Target, 6-carboxy-5,6,7,8-tetrahydropterin synthase: MLTITRKLEFDAGHRIPDHHSQCRNLHGHRYVLHITLEGDPHKKDGDSSNGMILDFSEVKRLAETHLVSHWDHAFLVYENDMPVRQFLDSLPNHKTVVLDRVPTAENLAQIAFDTLKDVYEGFYGNKLVLKSIRIYETPNCWAEVTADSVDVR

Starting design, a 92-residue minibinder: GPSYYASPERIDFLLDLLRQQKEQDPNNPFIRAALRAARRVRRGDAGALARLARAMEAFLDYLIHHAAARRRGDPFGDDDDDDDRRFRFFFQ

In silico complex, binder last:
Amino acid sequence: MLTITRKLEFDAGHRIPDHHSQCRNLHGHRYVLHITLEGDPHKKDGDSSNGMILDFSEVKRLAETHLVSHWDHAFLVYENDMPVRQFLDSLPNHKTVVLDRVPTAENLAQIAFDTLKDVYEGFYGNKLVLKSIRIYETPNCWAEVTADSVDVR
Amino acid sequence: GPSYYASPERIDFLLDLLRQQKEQDPNNPFIRAALRAARRVRRGDAGALARLARAMEAFLDYLIHHAAARRRGDPFGDDDDDDDRRFRFFFQ
């Protein structure tokens, strides 16, 4: 099976509550998101998507609409980090995203995978498979969620 | 909605957090401005809540934009390679 990958970027702030190090401080990252999709190239002469699993601009558009635009320029806060969440809720001109888990790269990658899997399968059916999501916190440091093989050969 | 700063515990949490932030970045003008505003809220000064909100919004915006500048290969932001950020300890 053939795969394609699209890279997206977003800037966000976060902290890791209860950590014994400086990770407990407020700080930001430029995150890099890699979306890898598996499928067969479309075969329809005269169609603008002929020869493609999915147009890279469409991969981007769906990811932007359903995930990246919500996290970009936001502070990502764990719902049980109450002192910080309550403080952020008090700010009238600030974008906050409340998450049901600590905003680690691992948890962000899992949330992104679960969200985008539903999006891509909802629009394109079972023949388009979200194979993996990778989120970089720095150029050298990333977390990755990979689907097990969906091929039942 | 309800005021986050209605209790001394909440403003004291923010003060402690900002003091820890200052230890790591002592000359950051956004942290210093937020500390001044938080101290005025602690004293009960008029208009202090709105000033604190603006100072904290500016500080959070700085944190997000500063990370973006470092990622684009800004040489002044690149002391944070893989050996000192997220991975230096987890487990190994």

The site includes a target helix bearing Phe87, a loop from Leu91 to His94, a stretch from Gln22 to Arg30, and strand residues such as Phe75. The binder meets it mainly through its first and third helices. Every structure and every effect on binding described here is computed, with no experiment behind it. Each mutant is made from, and compared with, the best design so far, called the template. Replaced residues are the binder's, and their contact partners are the target's.

## Mutant 1: A53Q

Ala53, in the third helix, only grazes target Leu91 and Pro92. The mutant is predicted to bind better than the starting design. Gln53 lies against Phe87 and Leu91 and hydrogen-bonds to Ser90, probably because it has the reach and polar tip that alanine lacks. This becomes the template.

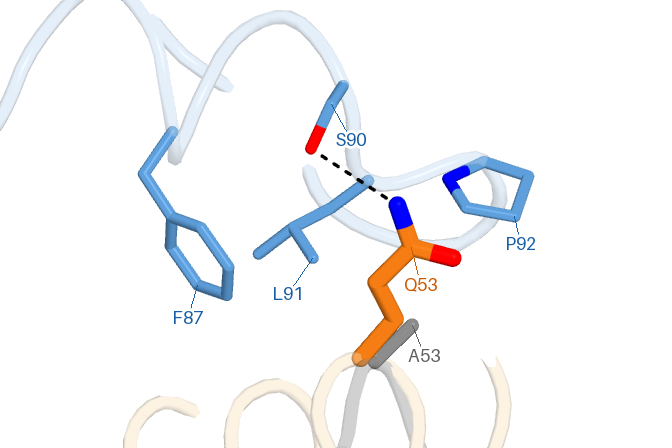
A53Q beside target Phe87, Ser90, Leu91 and Pro92, with the old side chain gray, the new one orange and target residues blue. Here and below, any dashes link polar atoms that lie close in one sampled model; the description keeps to bonds found in a majority of the models.

## Mutant 2: L52F, I64V, G77N

In the third helix, Leu52 touches target Phe87, and Ile64 covers Asp11, Ala12, His73 and Ala74. Loop residue Gly77 has no steady partner. In a word, the prediction is neutral. Phe52 keeps Phe87, the shorter Val64 gives up His73 and Ala74, and Asn77 stays free. Gains and losses may cancel, and the template stands.

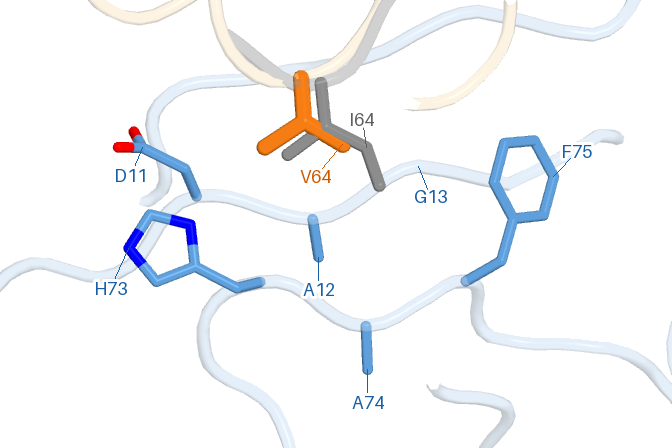
I64V with target Asp11, Ala12, His73 and Ala74.

## Mutant 3: Q20S, A55V, R86H

Gln20, in the first helix, hydrogen-bonds to target Arg24. Ala55 has no lasting contact, and loop residue Arg86 sits near the like-charged target Arg30. Predicted affinity improves. Ser20 hydrogen-bonds to Asn25 through both side chain and backbone, while Val55 and His86 stay clear. Binder Arg10 also gains a bond to target Gln86. New bonds and relieved repulsion may both help, and all three replacements enter the template.

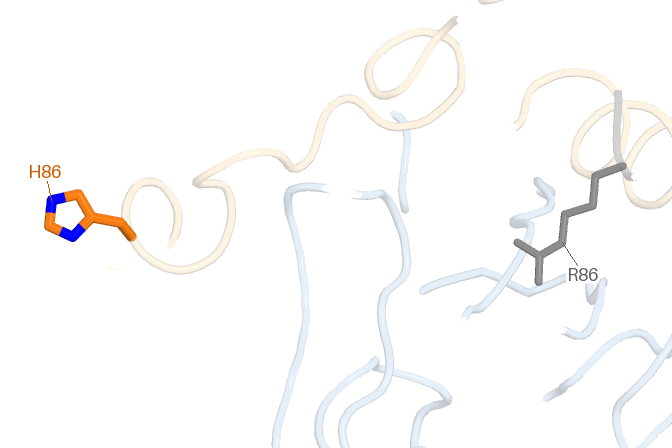
R86H, with the old binder laid onto the new pose and no target residue close enough to draw.

## Mutant 4: E57K

Glu57, in the third helix, rests against target Leu91 and Asn93 and hydrogen-bonds to the Asn93 backbone. The mutant performs worse than the template in the prediction. Lys57 still touches Asn93 but loses the bond and Leu91. A carboxylate can accept a hydrogen bond from a backbone NH, whereas lysine's amine cannot, which may explain the loss.

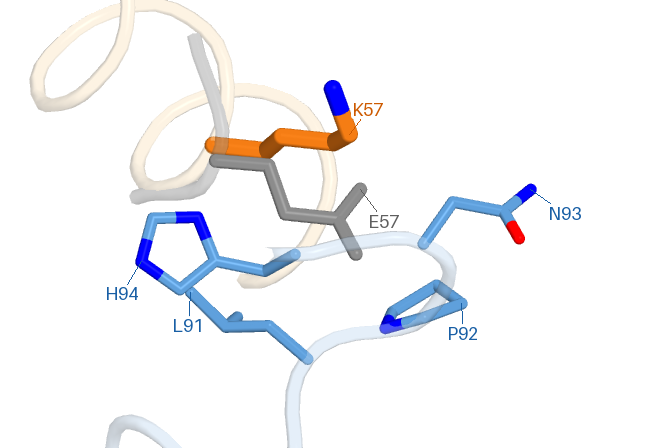
E57K beside the target loop from Leu91 to His94.

## Mutant 5: E57K, A67E, A68G

The same replacement of Glu57 comes with two farther along the helix, where Ala67 meets target Gly28 and His29, and Ala68 skims Asp11 and Arg30. The computed verdict is worse. Glu67 touches His27 and bonds to the Gly28 backbone, and Gly68 remains peripheral. These changes apparently cannot offset the bond that Lys57 again loses.

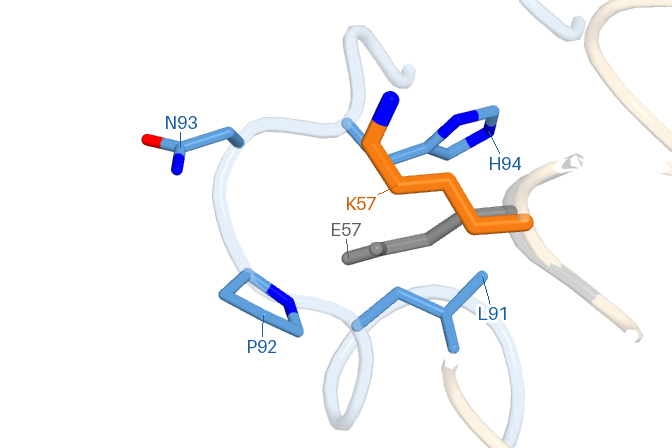
E57K with target Leu91, Pro92, Asn93 and His94.

## Mutant 6: L52V, E57D, A68L

Leu52 contacts target Phe87, Glu57 holds the Asn93 loop, and Ala68 lies at the margin. Predicted affinity falls sharply. Val52 loses Phe87, and Asp57 trades its Leu91 and Asn93 contacts for a bond to His94, although Leu68 reaches Arg30. Aspartate keeps the charge, so lost reach at 52 and 57 is a plausible cause.

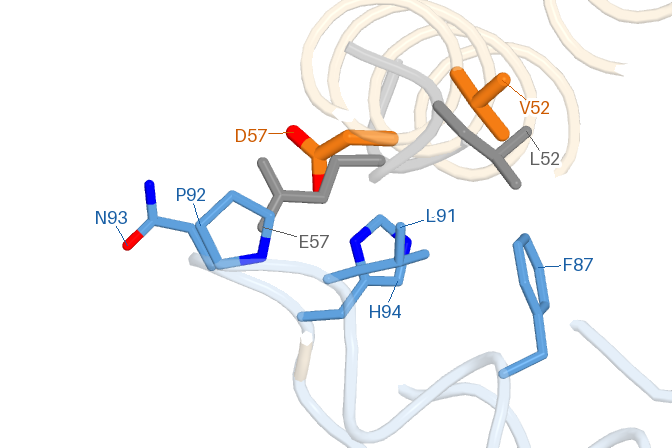
E57D and L52V with target Phe87 and Leu91 to His94.

## Mutant 7: R10A, Q53A, H65S

Arg10, in the first helix, bonds to target Gln86. Gln53 engages Phe87, Ser90 and Leu91, and His65 has no steady partner. This mutant is expected to bind less well than the template. Ala10 and Ser65 make no lasting contact, and Ala53 merely brushes Leu91. The result fits the earlier benefit of Gln53, though losing Arg10 may contribute.

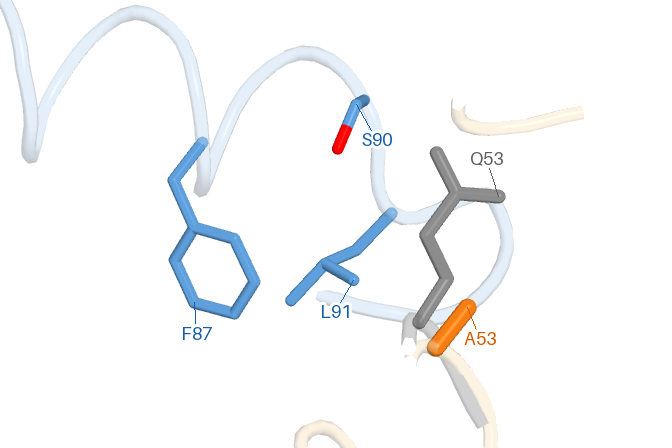
Q53A with target Phe87, Ser90 and Leu91.

## Mutant 8: Q21W, F76Y

Gln21, in the first helix, lies along target Asn25 and Leu26 and bonds to the Leu26 backbone. Loop residue Phe76 has no regular contact. The modelled result is much worse. Trp21 reaches Phe87 and bonds to Asn25 through its own backbone, but the Leu26 bond disappears, as does that of binder Arg10. Tyr76 stays free. The bulky indole probably unseats the helix.

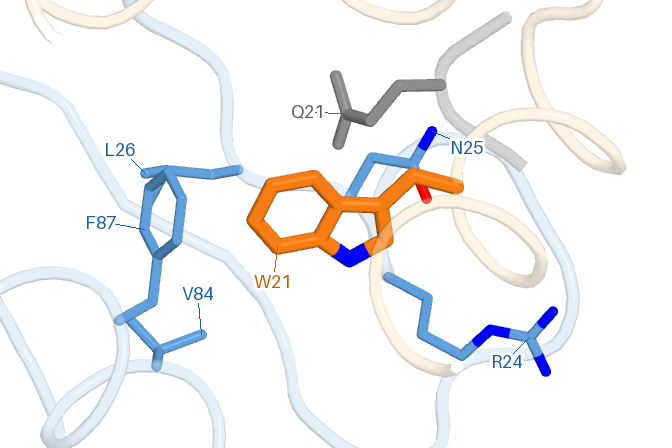
Q21W with target Asn25, Leu26 and Phe87.

## Mutant 9: L14R

Leu14, in the first helix, leans on target Phe87. Computed affinity is greatly diminished. Arg14 keeps that contact and adds a bond to Ser90, but binder Tyr4 leaves Phe87 and binder Asp16 loses its salt bridge to target Arg24. A long, charged side chain seems to disrupt this nonpolar cluster at a cost the new bond cannot repay.

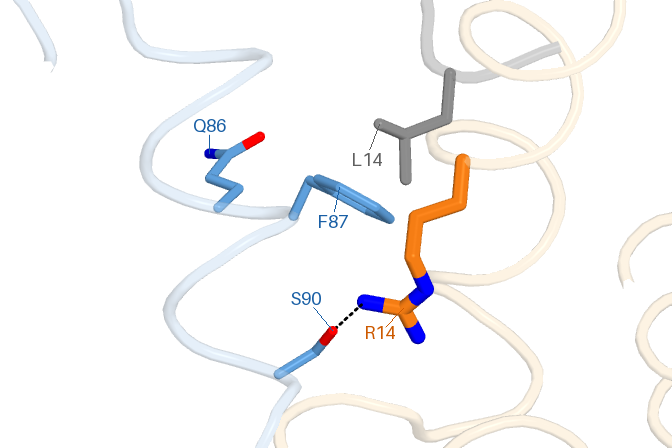
L14R with target Gln86, Phe87 and Ser90.

## Mutant 10: Q24Y, L60R

Gln24, in the first helix, hydrogen-bonds to target Gln22 and Asn25. Leu60, in the third, nestles against Phe75 and His94. The mutant is predicted to perform far worse than the template. Tyr24 keeps both neighbors without the bonds, and Arg60 exchanges Phe75 for Leu91. Charge in a largely nonpolar recess is a likely cost, though the replacements are not separated.

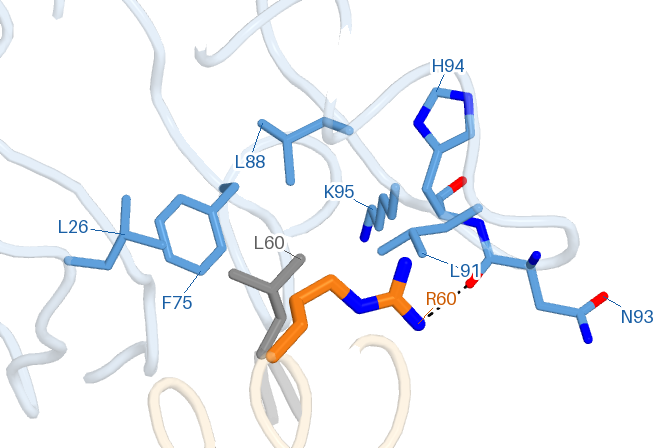
L60R with target Phe75, Leu91 and His94.

## Mutant 11: Q24E, D80Q, D82E

Gln24 bonds to target Gln22 and Asn25. Of the two loop residues, Asp80 is free and Asp82 grazes Asn140. The predicted effect is neutral. Glu24 bonds to Asn25 and His27, while Gln80 and Glu82 have no steady partners. Glutamate's similar shape probably lets it substitute, but the template stays unchanged.

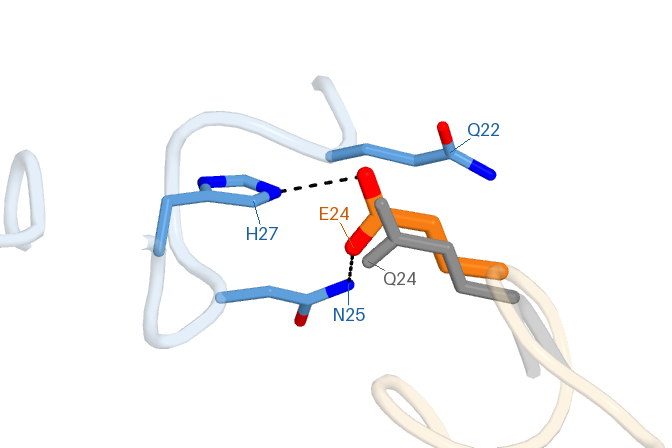
Q24E with target Gln22, Asn25 and His27.

## Mutant 12: Q24K, E57L

Both old residues make hydrogen bonds, Gln24 to target Gln22 and Asn25, and Glu57 to the Asn93 backbone. Predicted affinity declines. Lys24 only rests against Gln22, and Leu57 spreads over Leu91, Pro92 and His94. Nonpolar contact apparently does not make up for the bonds lost at the two positions.

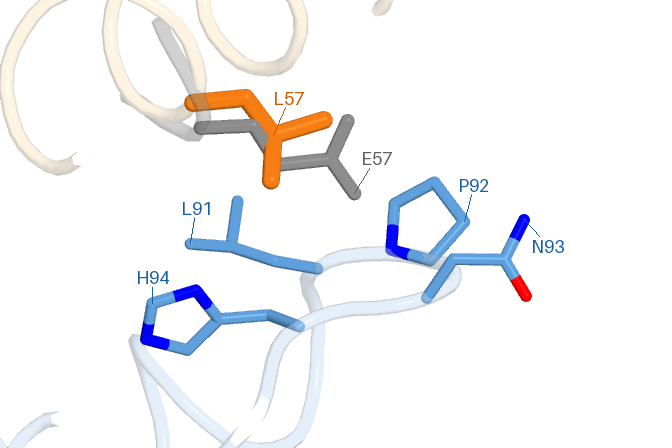
E57L with target Leu91, Pro92, Asn93 and His94.

## Mutant 13: L60K, A68H

Leu60 sits against target Phe75 and His94, and Ala68 is just within reach of Asp11 and Arg30. The mutant fares far worse than the template in the model. Lys60 touches Phe75 and Leu91 but loses His94, and His68 has no stable contact. As with Arg60, binder Leu14 comes off Phe87, suggesting that charge at 60 disturbs the wider interface.

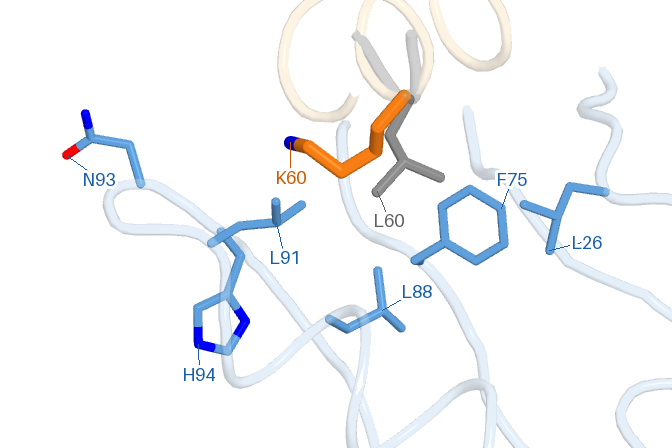
L60K with target Phe75, Leu91 and His94.

## Mutant 14: F59M, D80E

Phe59, in the third helix, only brushes target Leu26, and Asp80 has no regular partner. The prediction, in short, is worse. Met59 and Glu80 behave much like their predecessors, while binder Ala67 loses target His29. The contacts offer little explanation.

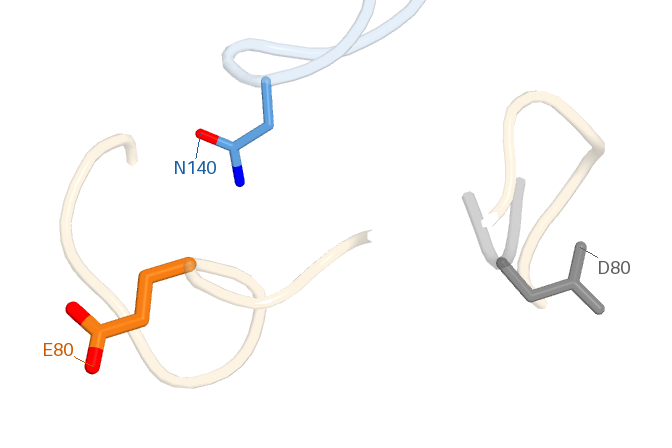
D80E near target Asn140, with the old binder laid onto the new pose.

## Mutant 15: F59R, L60N, F76S

Phe59 grazes target Leu26, Leu60 contacts Phe75 and His94, and Phe76 is free. Expected affinity drops steeply. The binder adopts a different pose, with Arg59 salt-bridged to target Glu58, Asn60 meeting Phe123 and Tyr124, and Ser76 unengaged. Making two adjacent hydrophobic residues polar probably undermines the original fit.

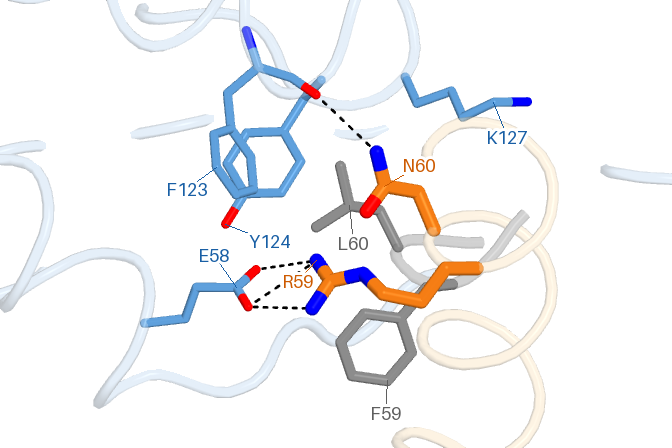
L60N and F59R with target Glu58, Phe123 and Tyr124, the old binder laid onto the new pose.

## Mutant 16: A46S, L52F

Loop residue Ala46 has no steady contact, and Leu52 adjoins target Phe87. The mutant is predicted to outperform the template. Ser46 stays free, and Phe52 meets Phe87, where ring against ring may give a closer fit. Phe52 also appears in the neutral mutant 2, perhaps offset there by Val64, but it is never tested alone. Both replacements join the template.

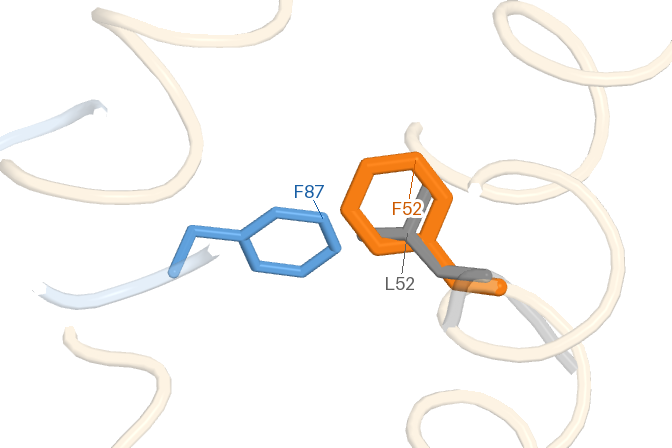
L52F with target Phe87.

## Mutant 17: F59V

Phe59 makes only slight contact with target Leu26. The computed outcome is worse. Val59 loses that contact, and as the binder resettles, its Gln53 lets go of target Phe87 and Ser90. Since the methionine and arginine mutants are also predicted to bind less well, the ring may support the binder's own structure.

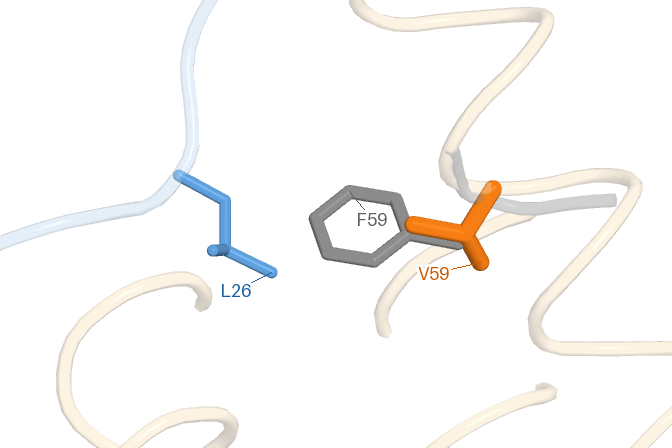
F59V with target Leu26.

## Mutant 18: P2L, E57R

Pro2, near the binder's N-terminus, skims target Asp89 and Ser90. Glu57 touches Leu91 and bonds to the Asn93 backbone. Predicted affinity is lower than the template's. Leu2 makes no lasting contact. Arg57 keeps Leu91 but bonds to the Pro92 backbone instead, and binder Gln53 loses Phe87 and Ser90. Every replacement tried at 57 gives up the Asn93 bond, a likely shared cost.

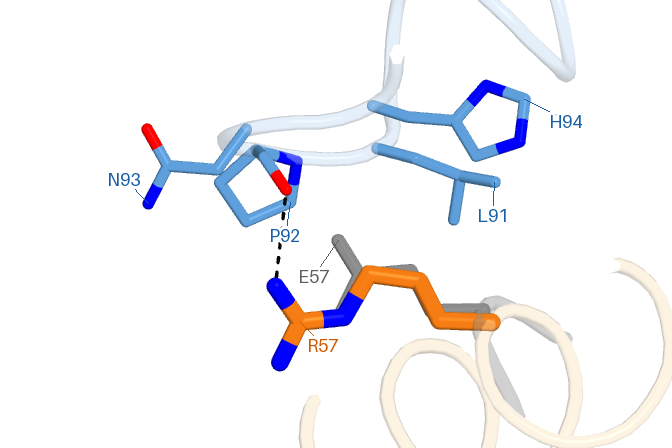
E57R with target Leu91, Pro92 and Asn93.

## The resulting design

The best design is mutant 16, which carries Q20S, A46S, L52F, A53Q, A55V and R86H. It is predicted to bind far better than the starting design, and its interface is modelled with confidence.

Final sequence: GPSYYASPERIDFLLDLLRSQKEQDPNNPFIRAALRAARRVRRGDSGALARFQRVMEAFLDYLIHHAAARRRGDPFGDDDDDDDRHFRFFFQ

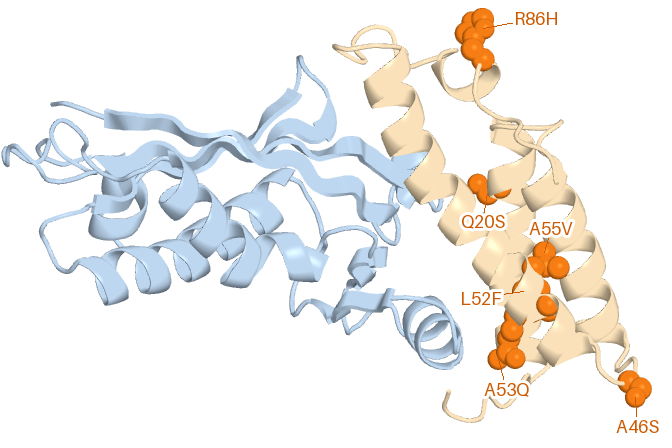
The whole final complex, with the target pale blue, the binder pale orange and side chains that differ from the start shown as orange spheres.

## What the target wants

The predictions favor a largely nonpolar cluster around target Phe87, supplied by binder Tyr4, Leu14, Phe52 and Met56, with Gln53 reaching across to Ser90. They also favor leucine at binder position 60, against target Phe75 and His94, and phenylalanine at 59 despite its slight contact.

Around this core, the preferred polar side chains have the right length and bonding ability. Binder Glu57 meets the backbone of target Asn93, Gln21 meets that of Leu26, and Ser20 bonds to Asn25. Position 24 appears to accept glutamine or glutamate.

The models disfavor arginine at 14 and any tested departure from Glu57 or Phe59. They also argue against charged or polar residues at 60, tryptophan at 21 and valine at 52, although that evidence comes from combined replacements. A new hydrogen bond is not expected to help if it costs the contacts that already seat the helices.